# Side-chain changes in an antibody Fv modelled against a ferredoxin subunit

The starting design was a 226-residue antibody Fv, set against a largely loop-built surface of the vanillate O-demethylase ferredoxin subunit from Actinomycetes. All structures and binding outcomes described here were predicted by computer rather than measured.

Target sequence: MTEHAPASFEIELRRTGVVRVVPADRTALEIVRQELPHAEFNCLQGECGACVATVLDGIPDHRDTVLSQRARDAGKRVILCVSRSLTPRLAVDL

Starting design: VH: QITLKESGPTLVKPTQTLTLTCTFSGFSLSTRFISVSWIRQPPGKALEWLALISSLDRKVNNPSLKSRLTVTKDTSKNQVVLTMTNMDPVDTATYYCARSGNGEGFGYWGQGTLVTVSS VL: DIQMTQSPSSLSTSVGDRVTITCRASQGILDFLAWYQQKPGKAPKLLIYEASSLASGVASRFSGSGSGTDFTFTISSLQPEDVATYFCQQRLSSPSTFGQGTKLEIK

Structure prediction before any mutation:
């Protein structure tokens, strides 16, 4: 897996019905919480599962240590506090 | 072959500071998606997770012990160090370091070291 | 903190029997649940992760199921070497927490 420098991407909150930009200097979780103040989090270090979201479309750029390799390869989950997107847009079930 | 081993004092007095070193081989903390945790087990009781440090230098402490715990690493020596202040007899336990990788739980453990806190 | 409660606390059964141990979380943890085996004087050994995934090198008689708050660990046919204490662990929320254990013995 080739590591990438952070870049901006769009996050689509599919159930909320909005699309927002995640700037290179912000986490996806920070942007999600602007729309959904009750979004779950805990450690904020990518070392627990509290900020996990289901991925509906797009390919995550995984930067956590909590998901299994199989789960990371499947691309159906993302840890919002640290992970980003390899595609221009990442759609999550939020 | 992945191994971890805990080293440090086996007897400390109340109020003293405990320093334990985890020395490991077969992996480096520069490897993606891994972390090393400290976990303790009082005799006959459940495991208690204490703290971790990851390959990205991320650190998480158990909130119930947060002010007492410091975790650091020395990647060049393949070591992780736990410091725990103000030891009390209730802190008597076997202390383990363990590696989690690829988010698959703690697949690799040291043998553990019993630390007794007594006058 | 999320509390993990195991049942039963101890179990005595015969070689070849099916063993079932349950673990309940005080709140939902999705499938962020692992099972460990621990023999006296030894470190725990990881058996199951993600509630149902078998860890590398672990015998196929071990399995796990469940999601949310209720989880089950099963040994399909108990072997003599399976005498140990078994623990669940949640990894959804920090601090990660462990069940109190189930001591398994052979009659």
């Amino acid at each position: 897996m080739t590591e990438h420098a952070p870049a901006s991407f769009e996050i689509e909150l599919r159930r909320t019905g909005v699309v927002r930009v995640v700037p290179a200097d912000r986490t996806a979780l920070e942007i999600v919480r602007q729309e959904l103040p009750h979004a779950e989090f805990n450690c904020l270090q990518g070392e627990c599962g509290a900020c996990v979201a289901t991925v509906l479309d797009g390919i995550p750029d995984h930067r956590d240590t909590v998901l299994s390799q199989r789960a990371r390869d499947a691309g159906k989950r993302v840890i919002l506090c640290v992970s980003r997107s390899l595609t221009p847009r990442l759609a999550v079930d939020l | 072959q992945i191994t971890l081993k805990e080293s440090g004092p086996t007897l400390v007095k109340p109020t003293q500071t405990l320093t334990l070193t985890c020395t490991f081989s077969g992996f480096s903390l520069s490897t993606r998606f891994i972390s090393v945790s400290w976990i303790r087990q009082p005799p006959g009781k459940a495991l208690e997770w204490l703290a971790l440090i990851s390959s990205l230098d991320r650190k998480v402490n158990n909130p119930s012990l947060k002010s007492r715990l410091t975790v650091t690493k020395d990647t060049s020596k393949n070591q992780v160090v736990l410091t725990m202040t103000n030891m009390d007899p209730v802190d008597t336990a076997t202390y383990y370091c363990a590696r989690s990788g690829n988010g698959e739980g703690f697949g690799y453990w040291g043998q553990g070291t019993l630390v007794t806190v007594s006058s | 903190d999320i509390q993990m409660t195991q049942s039963p606390s101890s179990l005595s059964t015969s070689v070849g029997d099916r063993v079932t141990i349950t673990c309940r979380a005080s709140q939902g943890i999705l499938d962020f649940l692992a099972w460990y085996q621990q023999k006296p004087g030894k470190a725990p050994k990881l058996l199951i992760y993600e509630a149902s995934s078998l860890a590398s090198g672990v015998a196929s008689r071990f399995s796990g199921s469940g999601s949310g708050t209720d989880f089950t660990f099963t040994i399909s046919s108990l072997q003599p070497e399976d005498v140990a204490t078994y623990f669940c662990q949640q990894r959804l929320s920090s601090p990660s927490t462990f069940g109190q254990g189930t001591k398994l013995e052979i009659k």

Binder residues are labelled HC (heavy chain) or LC (light chain), and target residues carry no chain label. Numbering is sequential along each chain and follows no antibody scheme.

The second HC loop lay across Q45 and E47, the first reached H62 and R72, and the third paired with the backbone from L67 to Q69. The LC loops met N42, G49 and A50, a nonpolar patch around V66, and the charged R77. Each step introduced mutations into the template, meaning the best design up to that point.

## 1. LC F32Q

The first step replaced LC F32, whose ring rested against G49, V52, V66 and L67, with glutamine. Predicted binding was far weaker, and the starting design remained the template. The complex could not be modelled reliably, so the new contacts were unknown. A flexible polar amide was probably a poor substitute for an aromatic ring on this hydrophobic patch.

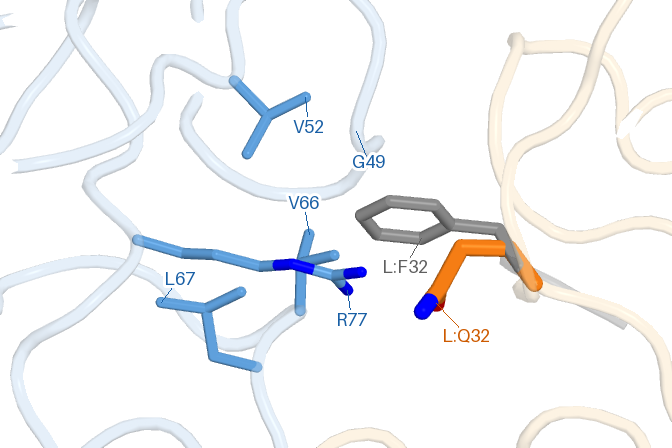
LC F32Q with G49, V52, V66 and L67, showing the old side chain in gray, the new one in orange and target residues in blue. Here and below, any dashes link polar atoms that lie close in one sampled model; the description keeps to bonds found in a majority of the models.

## 2. HC S54N

HC S54, which only grazed E47, became asparagine. The mutation was predicted to be tolerated, without clear benefit, and was not retained. The amide lay against E47 and hydrogen-bonded to it, while HC G103 gained a backbone bond with T65. These polar contacts may only have repaid the cost of displacing water.

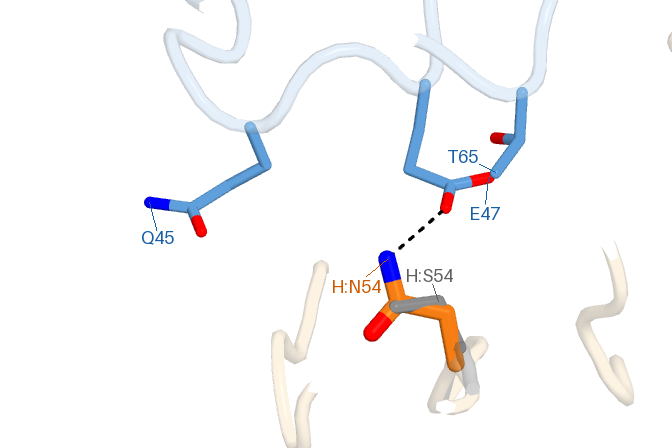
HC S54N beside target residues Q45, E47 and T65.

## 3. HC R58G and HC E104Q

Glycine replaced HC R58, which had hydrogen-bonded to the backbone of Q45 and R63 and leaned on Q45 and V82. Glutamine replaced HC E104, a neighbour of S68. Together the mutations were predicted to be severely damaging, and both were discarded. No dependable binding arrangement emerged. Removing the arginine's extensive contacts seemed the likelier cause, although neither mutation was tested alone.

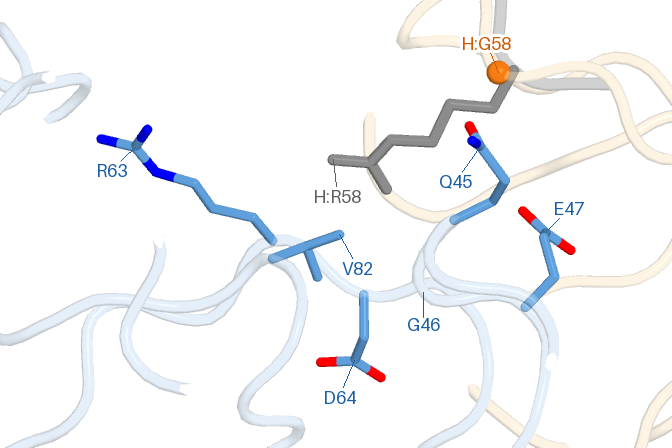
HC R58G among target residues Q45, R63 and V82.

## 4. HC F33N and LC L92F

HC F33, lying against H62 and R72, was changed to asparagine. LC L92, which touched G49 and A50 and paired with their backbone, was changed to phenylalanine. The combination was predicted to strengthen binding and became the template.

HC N33 stayed against R72 and hydrogen-bonded to the D64 backbone, while LC F92 kept the leucine's contacts. LC R91 additionally bonded to the T65 backbone and met V66. Better polar pairing, broader cover of G49 and A50, or both could have accounted for the gain.

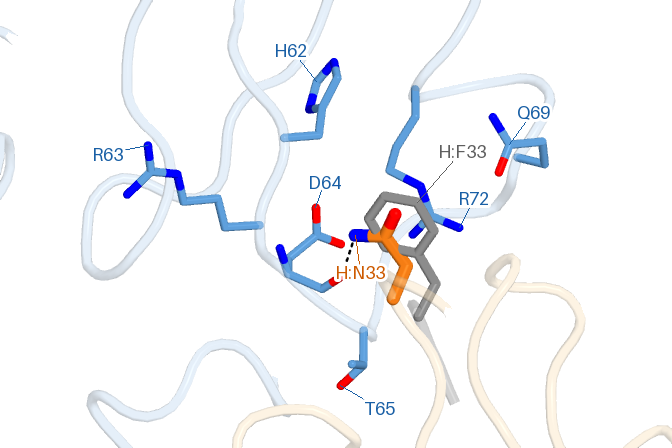
HC F33N with target residues H62, D64 and R72.

## 5. HC N33Q

This step lengthened HC N33, the partner of R72 and the D64 backbone, by one methylene group. The mutation was predicted to impair binding, so asparagine stayed. Glutamine hydrogen-bonded to R72 and the H62 backbone but left D64. Bonds from LC Y49 to R70 and from LC R91 to T65 also disappeared. Because the amide chemistry was unchanged, the result suggested that side-chain length mattered here.

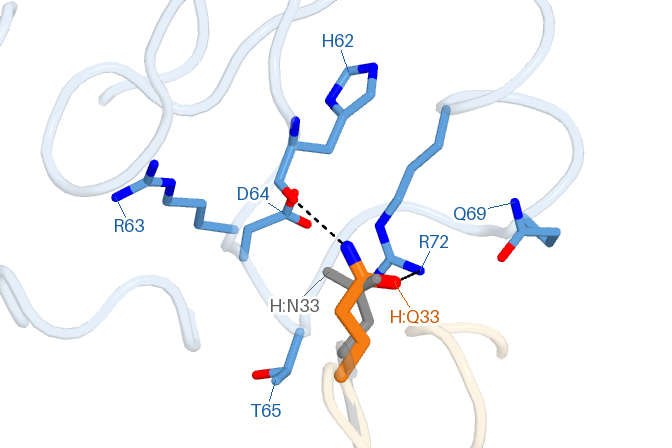
HC N33Q near target residues H62, D64 and R72.

## 6. HC S54D

Aspartate was introduced at HC S54, then in marginal contact with E47 and T65. Predicted binding was stronger, and the mutation was carried forward. The contacts did not explain this: HC D54 merely brushed Q45 and T65, and LC Y49 lost its bond to R70. Since the similarly shaped asparagine had made little difference, a longer-range effect of the negative charge was one possibility.

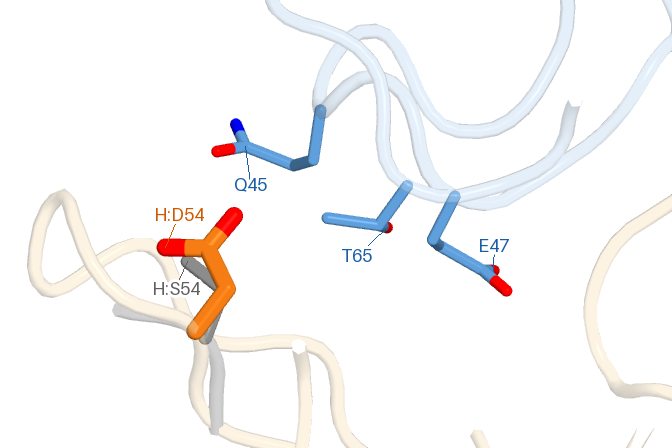
HC S54D alongside target residues Q45, E47 and T65.

## 7. LC D31N and LC F92L

LC D31, salt-bridged to R77, became asparagine, and LC F92, by now touching E40 as well as G49 and A50, reverted to leucine. The pair was predicted to be very harmful and was rejected. LC N31 held R77 through a hydrogen bond alone, while LC L92 kept its backbone pairing but did not reach E40. Loss of charge attraction and of aromatic surface may each have contributed.

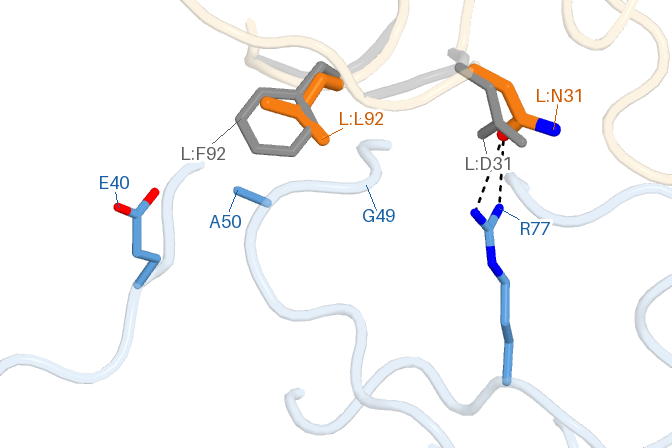
LC F92L and LC D31N with target residues E40, G49, A50 and R77.

## 8. HC V60K

Lysine took the place of HC V60, which sat against Q45 and E47. Predicted binding was essentially unchanged, and the template kept valine. HC K60 touched Q45 but formed no salt bridge with E47, and the HC K59 backbone gained a hydrogen bond to Q45. That gain perhaps offset the lost E47 contact.

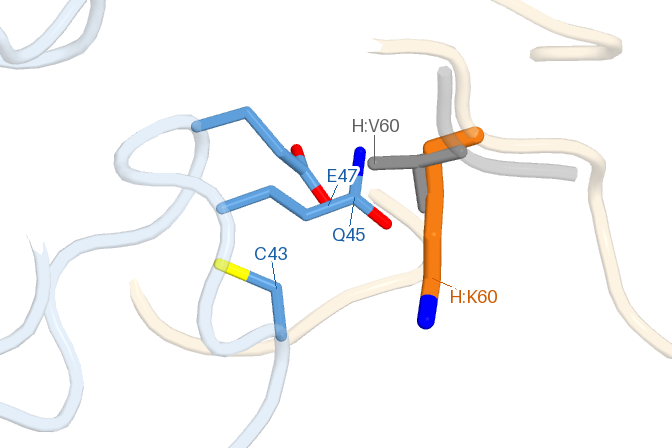
HC V60K next to target residues C43, Q45 and E47.

## 9. HC V60S and HC S100N

The same valine, still against Q45 and E47, was changed to serine, while HC S100, at the fringe of T65, became asparagine. These mutations were predicted to be advantageous, and both entered the template. HC S60 touched E47 and hydrogen-bonded to it, whereas HC N100 remained peripheral. A small hydroxyl plausibly suited the carboxylate better than valine had, but its effect was not separated from that of HC S100N.

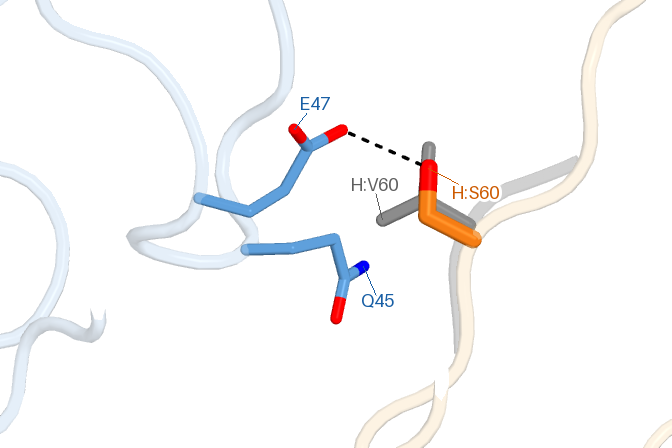
HC V60S with target residues Q45 and E47.

## 10. LC R91I

Isoleucine replaced LC R91, which contacted V66, bonded to the T65 backbone and paired through its main chain with G49. The mutation was predicted to weaken binding and was dropped. LC I91 preserved the G49 and V66 contacts but lost the bond to T65. The position therefore appeared to benefit from a long hydrogen-bond donor, which a hydrocarbon side chain could not supply.

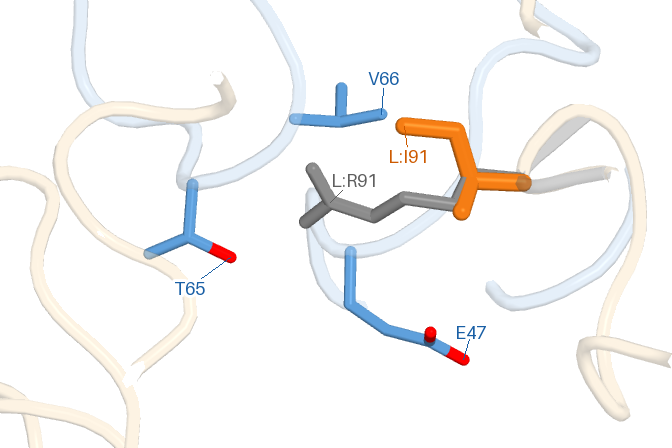
LC R91I beside target residues E47, T65 and V66.

## 11. HC N33Y and HC D54H

HC N33, which touched R72 and now bonded to the backbone of both H62 and D64, became tyrosine. HC D54, resting on T65, became histidine. Predicted binding was weaker, and the template stood.

Tyrosine retained H62 and R72 but lost D64, and histidine stayed on T65. Although HC N102 gained a bond to R72, HC S35 parted from T65 and HC S60 from E47. The larger rings may have displaced their neighbours, and removal of the aspartate's charge could also have counted.

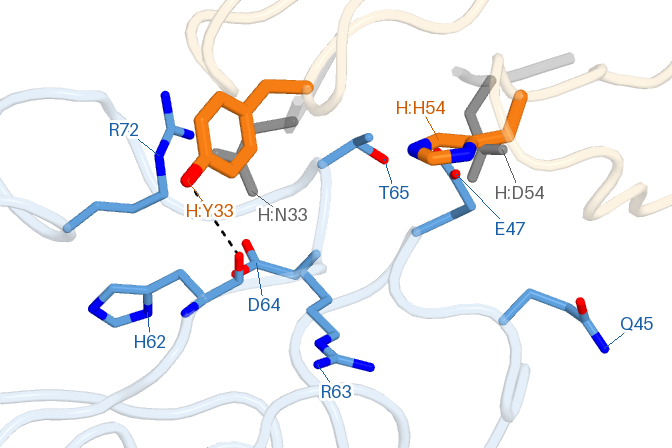
HC N33Y and HC D54H among target residues E47, H62, D64, T65 and R72.

## 12. HC N33R and LC D31R

Arginine was placed both at HC N33, which engaged H62, D64 and R72, and at LC D31, the salt-bridge partner of R77. This was predicted to impair binding greatly, and neither mutation was kept. The binder could not be placed with confidence. Charge repulsion was a reasonable inference, since each position had faced a target arginine, but the share of each mutation was unknown.

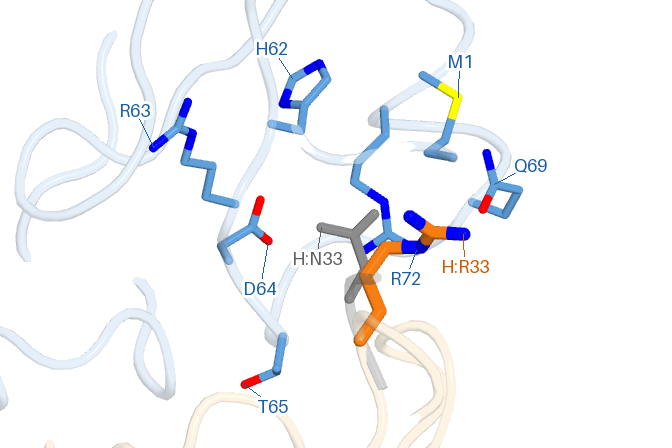
HC N33R with target residues H62, R63, D64 and R72.

## 13. HC N102L and LC S53M

HC N102, by then only skirting Q69 and R72, was changed to leucine, and LC S53, just within reach of R70, to methionine. The pair was predicted to be harmless but offered no clear gain and was not adopted. The HC L102 main chain hydrogen-bonded to Q69 and R72, and methionine settled against R70. LC F92 lost contact with E40, however, so gains and losses may have cancelled.

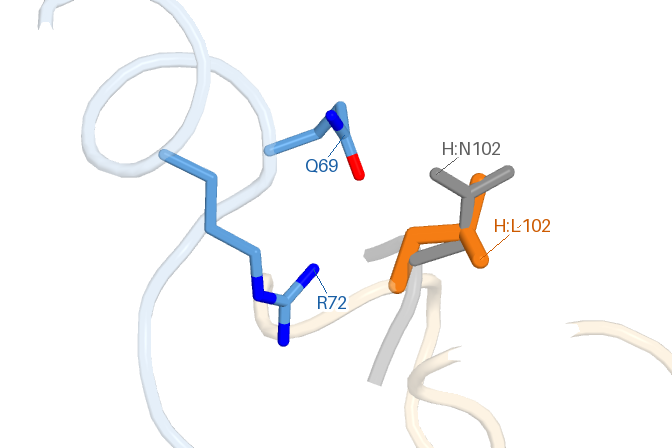
HC N102L near target residues Q69 and R72.

## 14. HC L52S and LC F92S

Serine replaced both HC L52, which lay against E47, and LC F92, which covered E40, G49 and A50. The combination was predicted to be damaging and was set aside.

HC S52 hydrogen-bonded to E47, HC W49 came against the same residue, and LC R91 bonded to the V66 backbone. LC S92 kept its main-chain pairing but lost the ring's packing. The added contacts apparently did not make up for the hydrophobic surface removed at one or both sites.

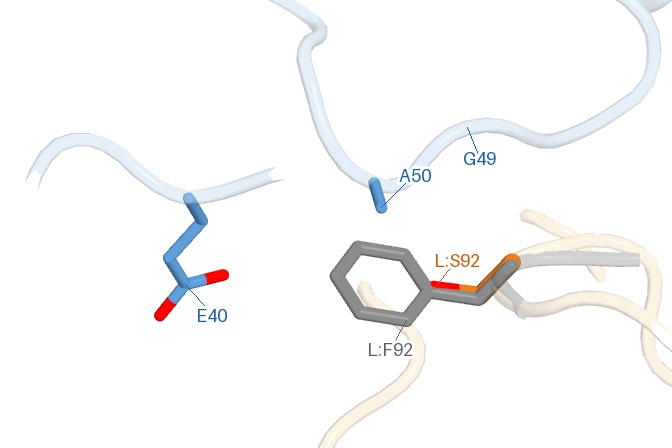
LC F92S with target residues E40, G49 and A50.

## 15. HC K59Q and HC N102Q

Glutamine was substituted for HC K59, in slight contact with Q45, and for HC N102, at the edge of Q69 and R72. Predicted binding stayed about the same, and the template was retained. The glutamines only skimmed Q45 and Q69, respectively, while LC R91 gained a bond to the V66 backbone. Both side chains were probably too peripheral to matter much.

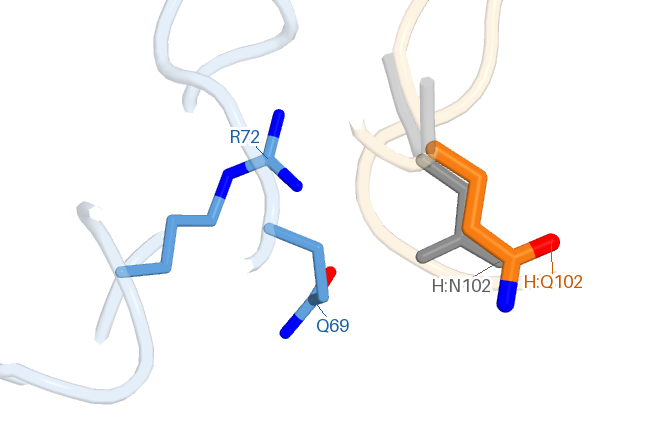
HC N102Q beside target residues Q69 and R72.

## The resulting design and the target's preferences

The best design was the template established in step 9, carrying HC F33N, HC S54D, HC V60S, HC S100N and LC L92F. Its predicted binding was far stronger than that of the starting design, and its interface was modelled with confidence.

Final design: VH: QITLKESGPTLVKPTQTLTLTCTFSGFSLSTRNISVSWIRQPPGKALEWLALIDSLDRKSNNPSLKSRLTVTKDTSKNQVVLTMTNMDPVDTATYYCARNGNGEGFGYWGQGTLVTVSS VL: DIQMTQSPSSLSTSVGDRVTITCRASQGILDFLAWYQQKPGKAPKLLIYEASSLASGVASRFSGSGSGTDFTFTISSLQPEDVATYFCQQRFSSPSTFGQGTKLEIK

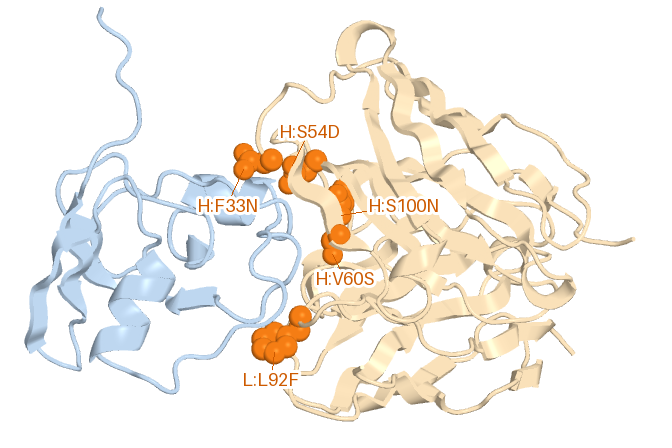
The whole final complex, with the target in pale blue, the binder in pale orange and side chains that differ from the start as orange spheres.

On the LC side, the predictions favored an aromatic ring at LC 32 over V52, V66 and L67, and arginine at LC 91 reaching the T65 backbone. Paired mutations also supported, less directly, aspartate at LC 31 opposite R77 and phenylalanine at LC 92 over E40, G49 and A50.

On the HC side, they favored compact polar residues: asparagine at HC 33 for the H62 and D64 backbone, aspartate at HC 54 and, with less certainty, serine at HC 60 beside E47. Arginine at HC 58 and leucine at HC 52 appeared worth preserving, though each was changed only in a pair. HC 59, HC 102 and LC 53 tolerated the substitutions tried.

The predictions argued against exchanging the LC rings for polar side chains, lengthening HC 33, or setting positive charges opposite R72 and R77. New hydrogen bonds did not reliably improve predicted binding, and the favored designs combined well-placed polar groups with intact hydrophobic packing.